# Nanobody mutations at the surface of a DUF995 protein

## The target surface

The surface covered by the nanobody consisted of β-strands and adjoining loops, with hydrophobic side chains lying among charged ones. It belonged to a DUF995 domain-containing protein from Alphaproteobacteria.

Target sequence: MRFHFKSFAMLTMLVGSFTACCSAVNALEINAKNTAGILTAITDKKLINDKGYIILKSDGKIEGMSDGKSVTGDWSEKDGFYCRSMAVGDGRVDIDCQIILNTDDGLIFHRHKGAGRKVGPYKAQ

Starting nanobody (VHH): DVQLVESGGGLVQAGGSLRLSCAASGFTFSDADMYWGRQAPGKGREWVSGIRRGGDKTAYASSVKGRFTISRDNAKNTLYLQMNNLKPEDTALYYCVKADGYSPNLNPHIEFFDYWGQGTQVTVSS

A model of the two together, with the target as the first chain:
């Protein structure tokens, strides 16, 4: 009886430790402030928002999910910009080059080389 | 410089009507599919309606179909949304979106596009 309660408490601590481990992977700490450095830090990491996630893969591909629709695409770093095109479900999103801002609330994508809208935040994992 | 300026919002009683306009500049309007989106208080952005660049195809979210009509005047570079039989659930900031891609069924994920207007507020009182 007392051993099983202590074993359950140990299991609860392990579940708590597992929860803490899951919480520890909530957000990747990113020190880089320019787009090129940010891209290096987030390549192959999950970028998560309230709609789903994207991954900028090291092979130059994009994969993800947004509002239950698959995201695929291509990305590159060009002249200090994050450039990408995507297919979202059966639709397409034209190539656009962007600045990535590293803020306290997460990553902000500043579209059209900084002349467009800001989108985000995304948390990297 | 792409600019999208919405107008025509306001306060209206349930069952009423409003017509929204979006004045577009800085691009060839007749070459772009156009969309209306909305954002209700405390909620995410949602797609409302879309129209093909030639005006020959339209699409609507199920919540507005039969009540809202999207149209465009390519000679005036203007997008419209006629909203009839308005409900309190239609209360939102309404914004127009220039396509930055292609959607066969005019139901894109507009959050991935670069060009949105600032929006016009629609408030439907019960």
């Amino acid at each position: 009886m007392r051993f099983h309660f202590k074993s359950f408490a140990m299991l609860t601590m392990l579940v708590g430790s597992f929860t803490a481990c899951c919480s520890a992977v909530n957000a990747l700490e990113i020190n880089a402030k320019n787009t090129a450095g940010i891209l290096t830090a987030i390549t192959d990491k999950k970028l998560i928002n309230d709609k789903g996630y994207i991954i900028l893969k090291s092979d130059g591909k994009i994969e993800g999910m947004s509002d239950g629709k698959s995201v695929t695409g291509d990305w590159s770093e060009k002249d200090g910009f994050y450039c990408r095109s995507m297919a979202v479900g059966d639709g397409r999103v034209d190539i656009d080059c962007q600045i990535i801002l590293n803020t306290d609330d997460g990553l902000i994508f500043h579209r059209h080389k900084g002349a467009g809208r800001k989108v985000g935040p995304y948390k990297a994992q | 410089d792409v600019q999208l300026v919405e107008s025509g919002g306001g306060l209206v009683q349930a069952g009423g009507s409003l017509r929204l306009s979006c004045a577009a500049s800085g691009f060839t309007f007749s070459d772009a599919d156009m969309y209306w989106g909305r954002q209700a208080p405390g909620k995410g952005r949602e797609w409302v309606s879309g129209i093909r660049r030639g005006g020959d195809k339209t699409a609507y979210a199920s919540s507005v179909k039969g009540r809202f009509t999207i149209s465009r005047d390519n000679a005036k570079n203007t997008l419209y949304l006629q909203m009839n039989n308005l409900k309190p659930e239609d209360t939102a900031l309404y914004y127009c979106v220039k396509a930055d891609g292609y959607s066969p069924n005019l139901n894109p994920h507009i959050e991935f596009f670069d060009y949105w207007g600032q929006g016009t507020q629609v408030t439907v009182s019960s």

All binding outcomes were computed from predicted structures, and nothing was measured. Residues are numbered sequentially along each chain.

The starting binder engaged the target mainly through CDR3, its third complementarity-determining loop. Each trial altered the current lead, the best design up to that point, and a mutation was carried forward only where stated.

## CDR3 against the strands

In trial 1, the D114W mutation loosened predicted binding. Binder Asp114 had formed a salt bridge with target Arg111 while lying near the like-charged target Asp96. The tryptophan variant could not be placed reliably, so losing the carboxylate or adding bulk may have outweighed any relief from repulsion.

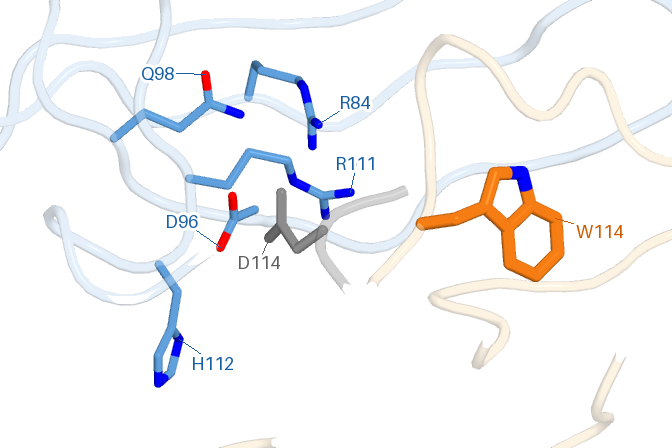
D114W is shown with target Asp96, Arg111 and His112, with the old side chain gray, the new one orange and target residues blue. Dashes in these pictures mark polar contacts in a single prediction; only those that persist from model to model count as bonds in the text.

Following F112Y in trial 2, the complex showed severely impaired predicted binding. Binder Phe112 had rested against target Ser66, Met86, Val88 and Val93, and the tyrosine variant had no dependable pose. A hydroxyl on the ring was perhaps hard to accommodate in this largely nonpolar patch.

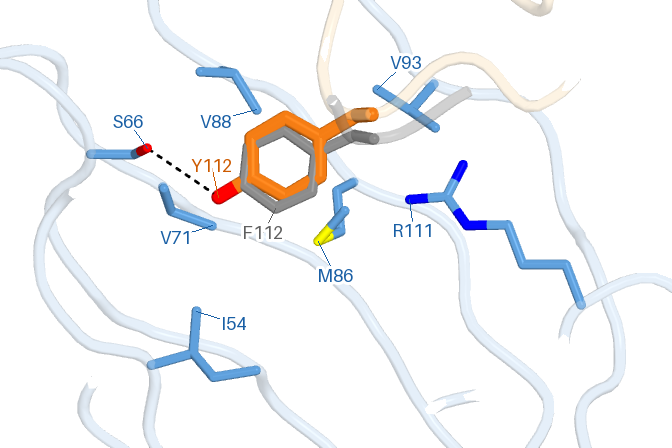
F112Y is shown with target Ser66, Met86, Val88 and Val93.

Predicted affinity for N107G, in trial 3, fell far below that of the current lead. Binder Asn107 had only grazed target Lys69, yet the glycine variant's placement was uncertain. The contacts did not explain this, although glycine may have made CDR3 too flexible.

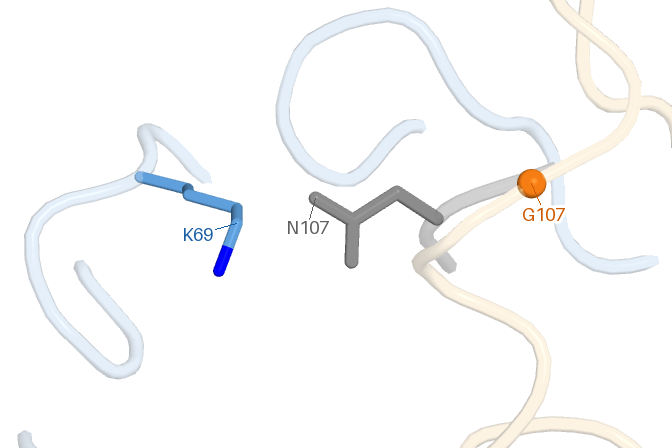
N107G is shown with target Lys69.

Introduced in trial 4, Y102N greatly weakened modelled binding. Binder Tyr102 had shared a backbone-to-backbone hydrogen bond with target Arg92, and no reliable pose emerged with asparagine. Since asparagine offers the same backbone groups, the ring may have helped to position them.

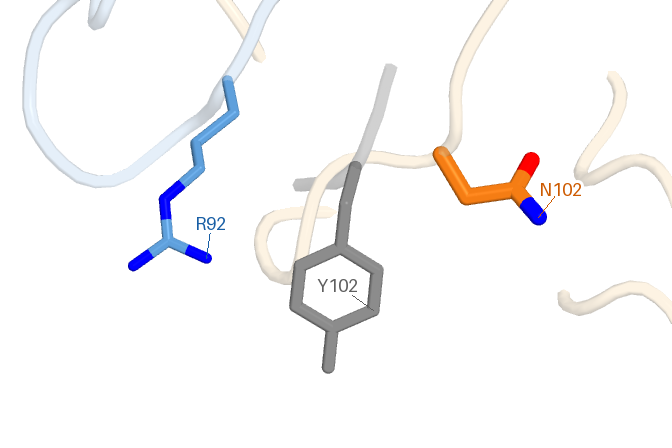
Y102N is laid onto the earlier design's pose beside target Arg92.

After F112Q in trial 5, the complex showed improved predicted binding, and the variant became the current lead. The pose shifted: in place of phenylalanine's hydrophobic contacts, binder Gln112 lay against target Gly91 and hydrogen-bonded to the backbone of target Arg92, a natural role for a side-chain amide.

Elsewhere, binder Ile110 gained a backbone hydrogen bond to target Arg117, binder Glu111 met target Val88, and binder Asp114 hydrogen-bonded to target His112. Binder Arg45, in the framework, and Asp114 no longer sat near the like charges of target Arg117 and Asp96, while binder Asp100 lost its backbone pairing with target Asp94. The benefit may have come from this whole rearrangement.

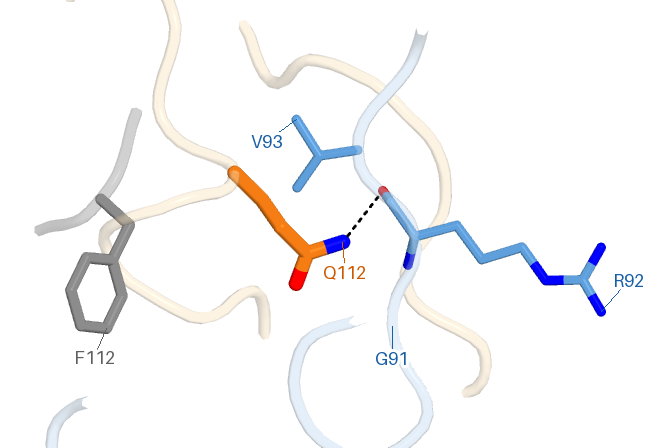
F112Q is shown with target Gly91, Arg92 and Val93, with the old binder laid onto the new pose.

## Backbone contacts of CDR3

Engineered into the current lead in trial 6, G101K sharply loosened predicted binding. Binder Gly101 had made a backbone hydrogen bond to target Asp94. Although lysine could in principle pair with that acid, the variant lacked a credible pose, suggesting little room for a side chain.

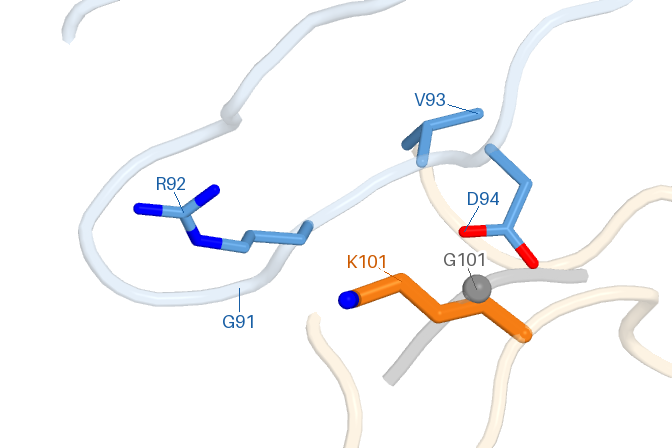
G101K is shown with target Arg92, Val93 and Asp94.

Following Y102G in trial 7, computed binding was much poorer. The backbone pairing of binder Tyr102 with target Arg92 gave way to an uncertain arrangement. As with asparagine, the result suggested that the tyrosine side chain supported the loop's shape.

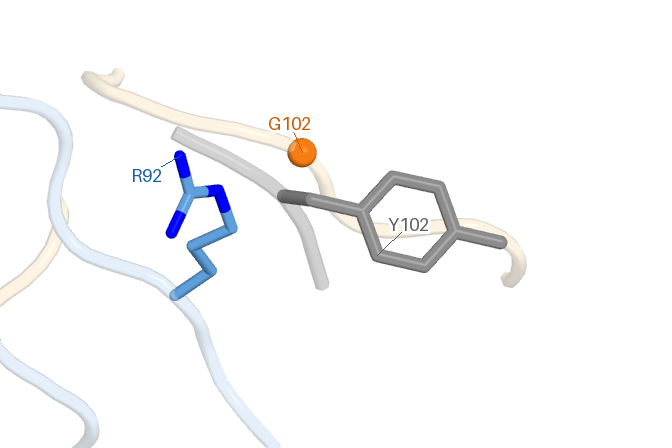
Y102G is shown with target Arg92.

Expected affinity for F113S, in trial 8, declined steeply. Binder Phe113 had made backbone hydrogen bonds to target Arg111 and Arg117, and the serine variant could not be positioned with confidence. The aromatic ring may have held this stretch of backbone in place.

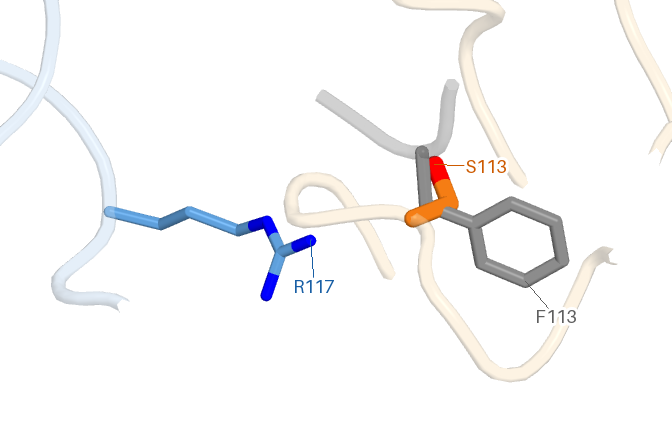
F113S is laid onto the earlier design's pose beside target Arg117.

In trial 9, G101P greatly weakened predicted binding. The backbone of binder Gly101 had hydrogen-bonded to target Asp94, whereas proline yielded no trustworthy pose. Proline lacks an amide hydrogen, adds bulk and restricts backbone angles, any of which could have disturbed this contact.

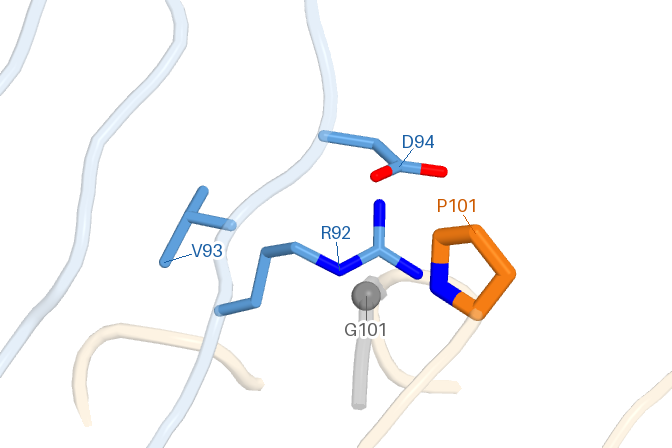
G101P is shown with target Arg92, Val93 and Asp94.

## Side chains in the C-terminal part of CDR3

Following I110D in trial 10, the complex showed greatly improved predicted binding, and the mutation joined F112Q in the current lead. Binder Asp110 kept isoleucine's contact with target Lys51 and its backbone hydrogen bond to target Arg117, and added a salt bridge to that arginine. An acid probably suited these basic neighbors better than a hydrocarbon did.

Binder Asp100 also gained a hydrogen bond to the backbone of target Asp94, and binder Glu111 reached target Met86. Binder His109 lost its contacts with target Ser66 and Asp67.

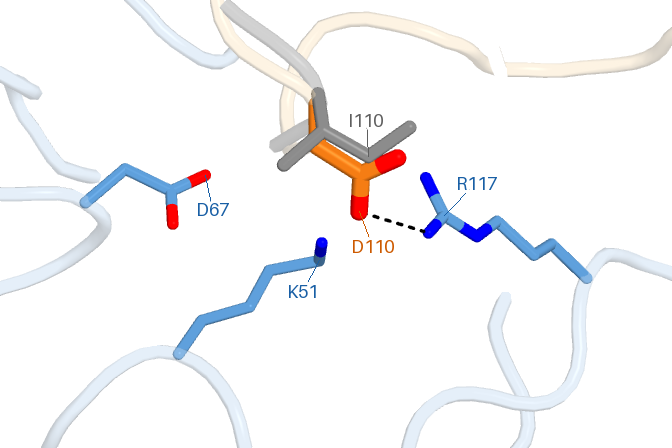
I110D is shown with target Lys51, Asp67 and Arg117.

Predicted affinity for D114N, in trial 11, dropped far below that of the current lead. Binder Asp114 had hydrogen-bonded to target His112, and the asparagine variant's pose was unresolved. Because asparagine is similar in size but neutral, the negative charge appeared to matter.

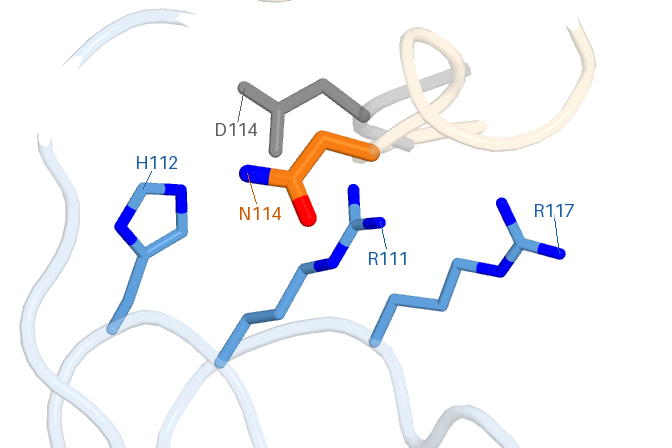
D114N is shown with target Arg111, His112 and Arg117.

Introduced in trial 12, the reversion Q112F strongly loosened modelled binding. Binder Phe112 touched target Val88, Gly91, Arg92 and Val93 but lacked glutamine's hydrogen bond to the Arg92 backbone. Binder His109 gained a hydrogen bond to target Asp67, and binder Glu111 a salt bridge with target Arg84. These additions apparently could not replace the glutamine's polar contact.

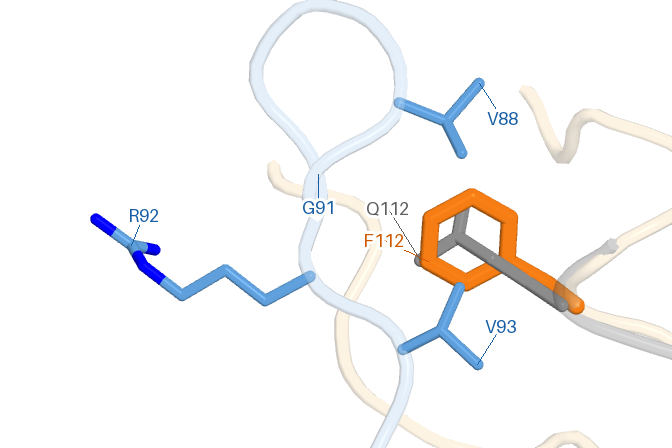
Q112F is shown with target Val88, Gly91, Arg92 and Val93.

After D114W was applied to the current lead in trial 13, predicted binding was severely impaired. Binder Asp114 had been hydrogen-bonded to target His112, and tryptophan again left the pose in doubt. Since asparagine had also fared badly, bulk alone was an unlikely explanation.

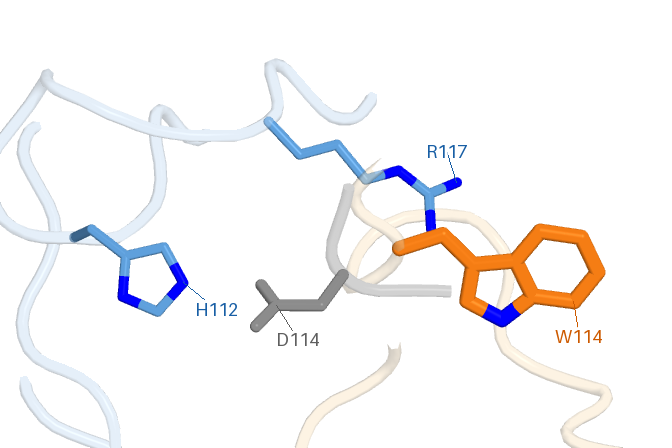
D114W is laid onto the earlier design's pose beside target His112 and Arg117.

Computed affinity for E111D, in trial 14, showed no real departure from the current lead, which was retained. Binder Asp111 kept glutamate's contact with target Met86 and its backbone hydrogen bond to target Arg111. The shorter acid gave up a hydrogen bond to target Ser66 and contact with target Val88, but formed a salt bridge with Arg111, plausibly an even trade.

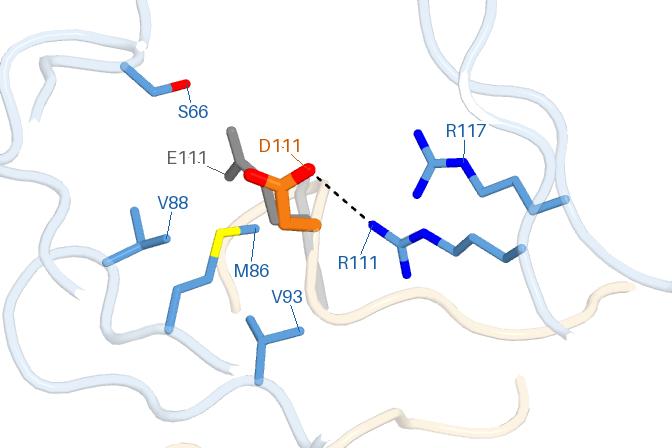
E111D is shown with target Ser66, Met86, Val88 and Arg111.

In trial 15, Y115S roughly preserved predicted binding and was not adopted. Binder Tyr115 had leaned on target His112 and Gly116, whereas serine made no persistent contact. Binder Asp100 exchanged its bonds to target Asp94 and Arg111 for simple contact with Asp94. Binder Phe113 gained a backbone hydrogen bond to target Arg111, and binder Asp114 settled against target His112. Either the ring contributed little or these adjustments offset its loss.

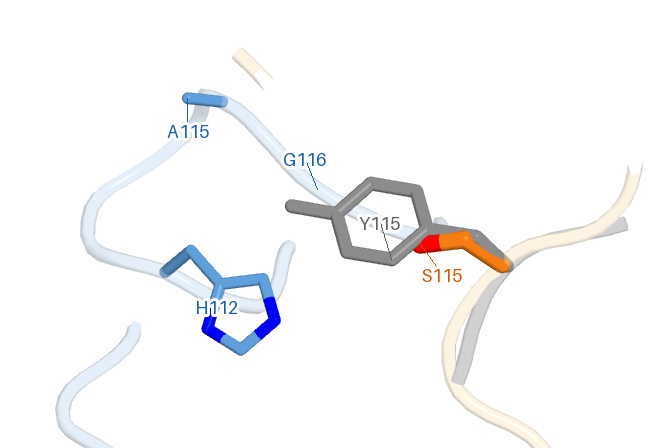
Y115S is shown with target His112, Ala115 and Gly116.

## Contacts at target Arg117, Asp94 and Val88

Following F113Y in trial 16, the complex showed improved predicted binding, and the variant became the current lead. Binder Tyr113 made the same backbone hydrogen bond to target Arg117 as phenylalanine had, so the contacts did not explain the gain. Together with the serine result, it suggested a preference for an aromatic ring here.

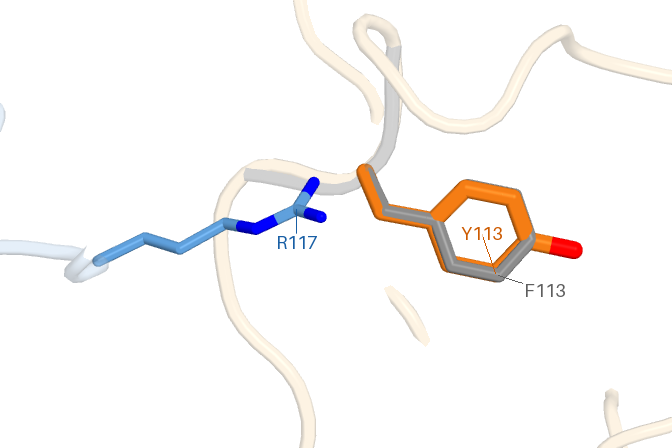
F113Y is shown with target Arg117.

Expected affinity for G101E, in trial 17, declined sharply. Binder Gly101 had maintained its backbone hydrogen bond to target Asp94, but the glutamate variant had no reliable placement. Repulsion from that aspartate was possible, though a need for glycine's small size or flexibility better fitted the losses with lysine, proline and glutamate alike.

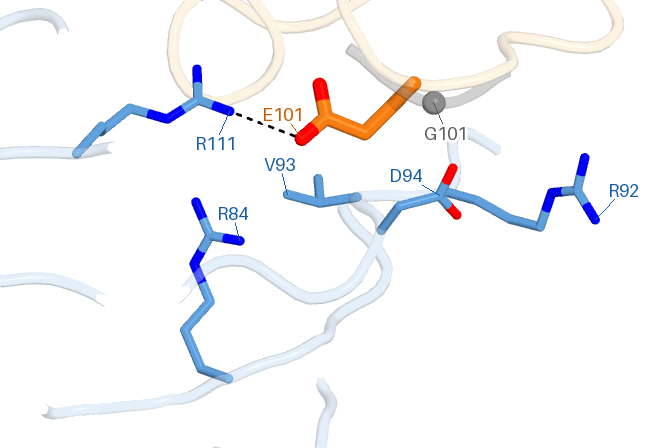
G101E is shown with target Arg84, Arg92, Asp94 and Arg111.

Engineered into the current lead in trial 18, H109S left modelled binding about the same and was not kept. Binder His109 had touched target Lys69 and Val88 and hydrogen-bonded to the Val88 backbone. Serine merely rested against Val88, implying that the other contacts added little.

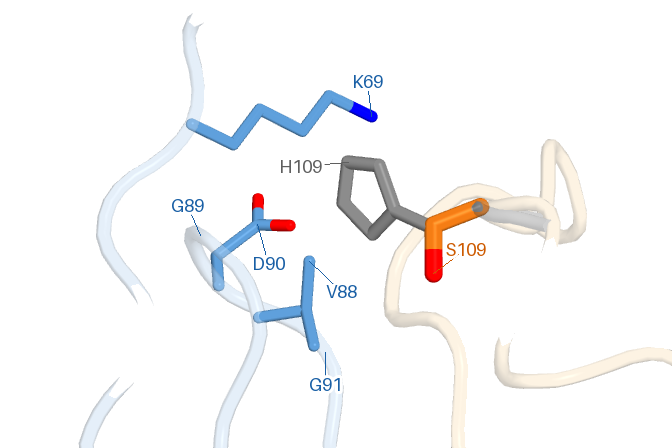
H109S is shown with target Lys69, Val88 and Gly89.

## The whole interface

The best design carried I110D/F112Q/F113Y. Its interface was modelled with confidence, and its predicted binding was far better than that of the starting nanobody.

Final sequence: DVQLVESGGGLVQAGGSLRLSCAASGFTFSDADMYWGRQAPGKGREWVSGIRRGGDKTAYASSVKGRFTISRDNAKNTLYLQMNNLKPEDTALYYCVKADGYSPNLNPHDEQYDYWGQGTQVTVSS

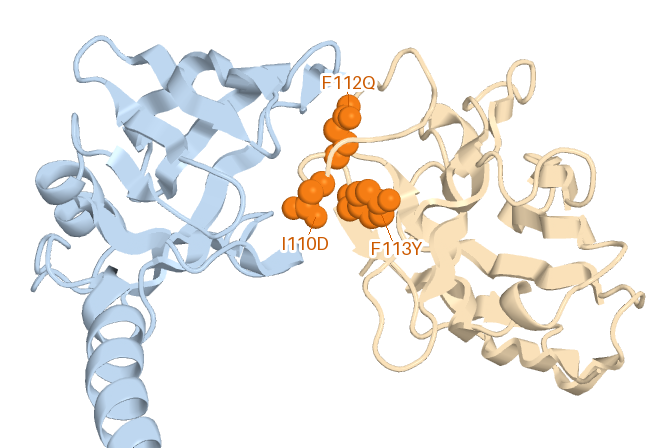
The final complex is shown with the target pale blue, the binder pale orange and the side chains of I110D/F112Q/F113Y as orange spheres.

Against this target, the predictions favored a CDR3 that combined backbone hydrogen bonds with well-placed polar side chains. They favored aspartate at binder position 110, facing target Lys51 and Arg117, and glutamine at 112, reaching the backbone of target Arg92. Binder position 113 did best with an aromatic ring, tyrosine above phenylalanine, and 114 with aspartate beside target His112. Binder Gly101 and Tyr102, along target Asp94 and Arg92, were best left intact, as was binder Asn107 despite its slight contact.

Binder positions 109 and 115 tolerated serine, and 111 accepted either acid. The predictions disfavored replacing the binder's glycine at 101, placing glycine at 107, removing the rings at 102 or 113, putting an aromatic residue at 112, or neutralizing the acid at 114.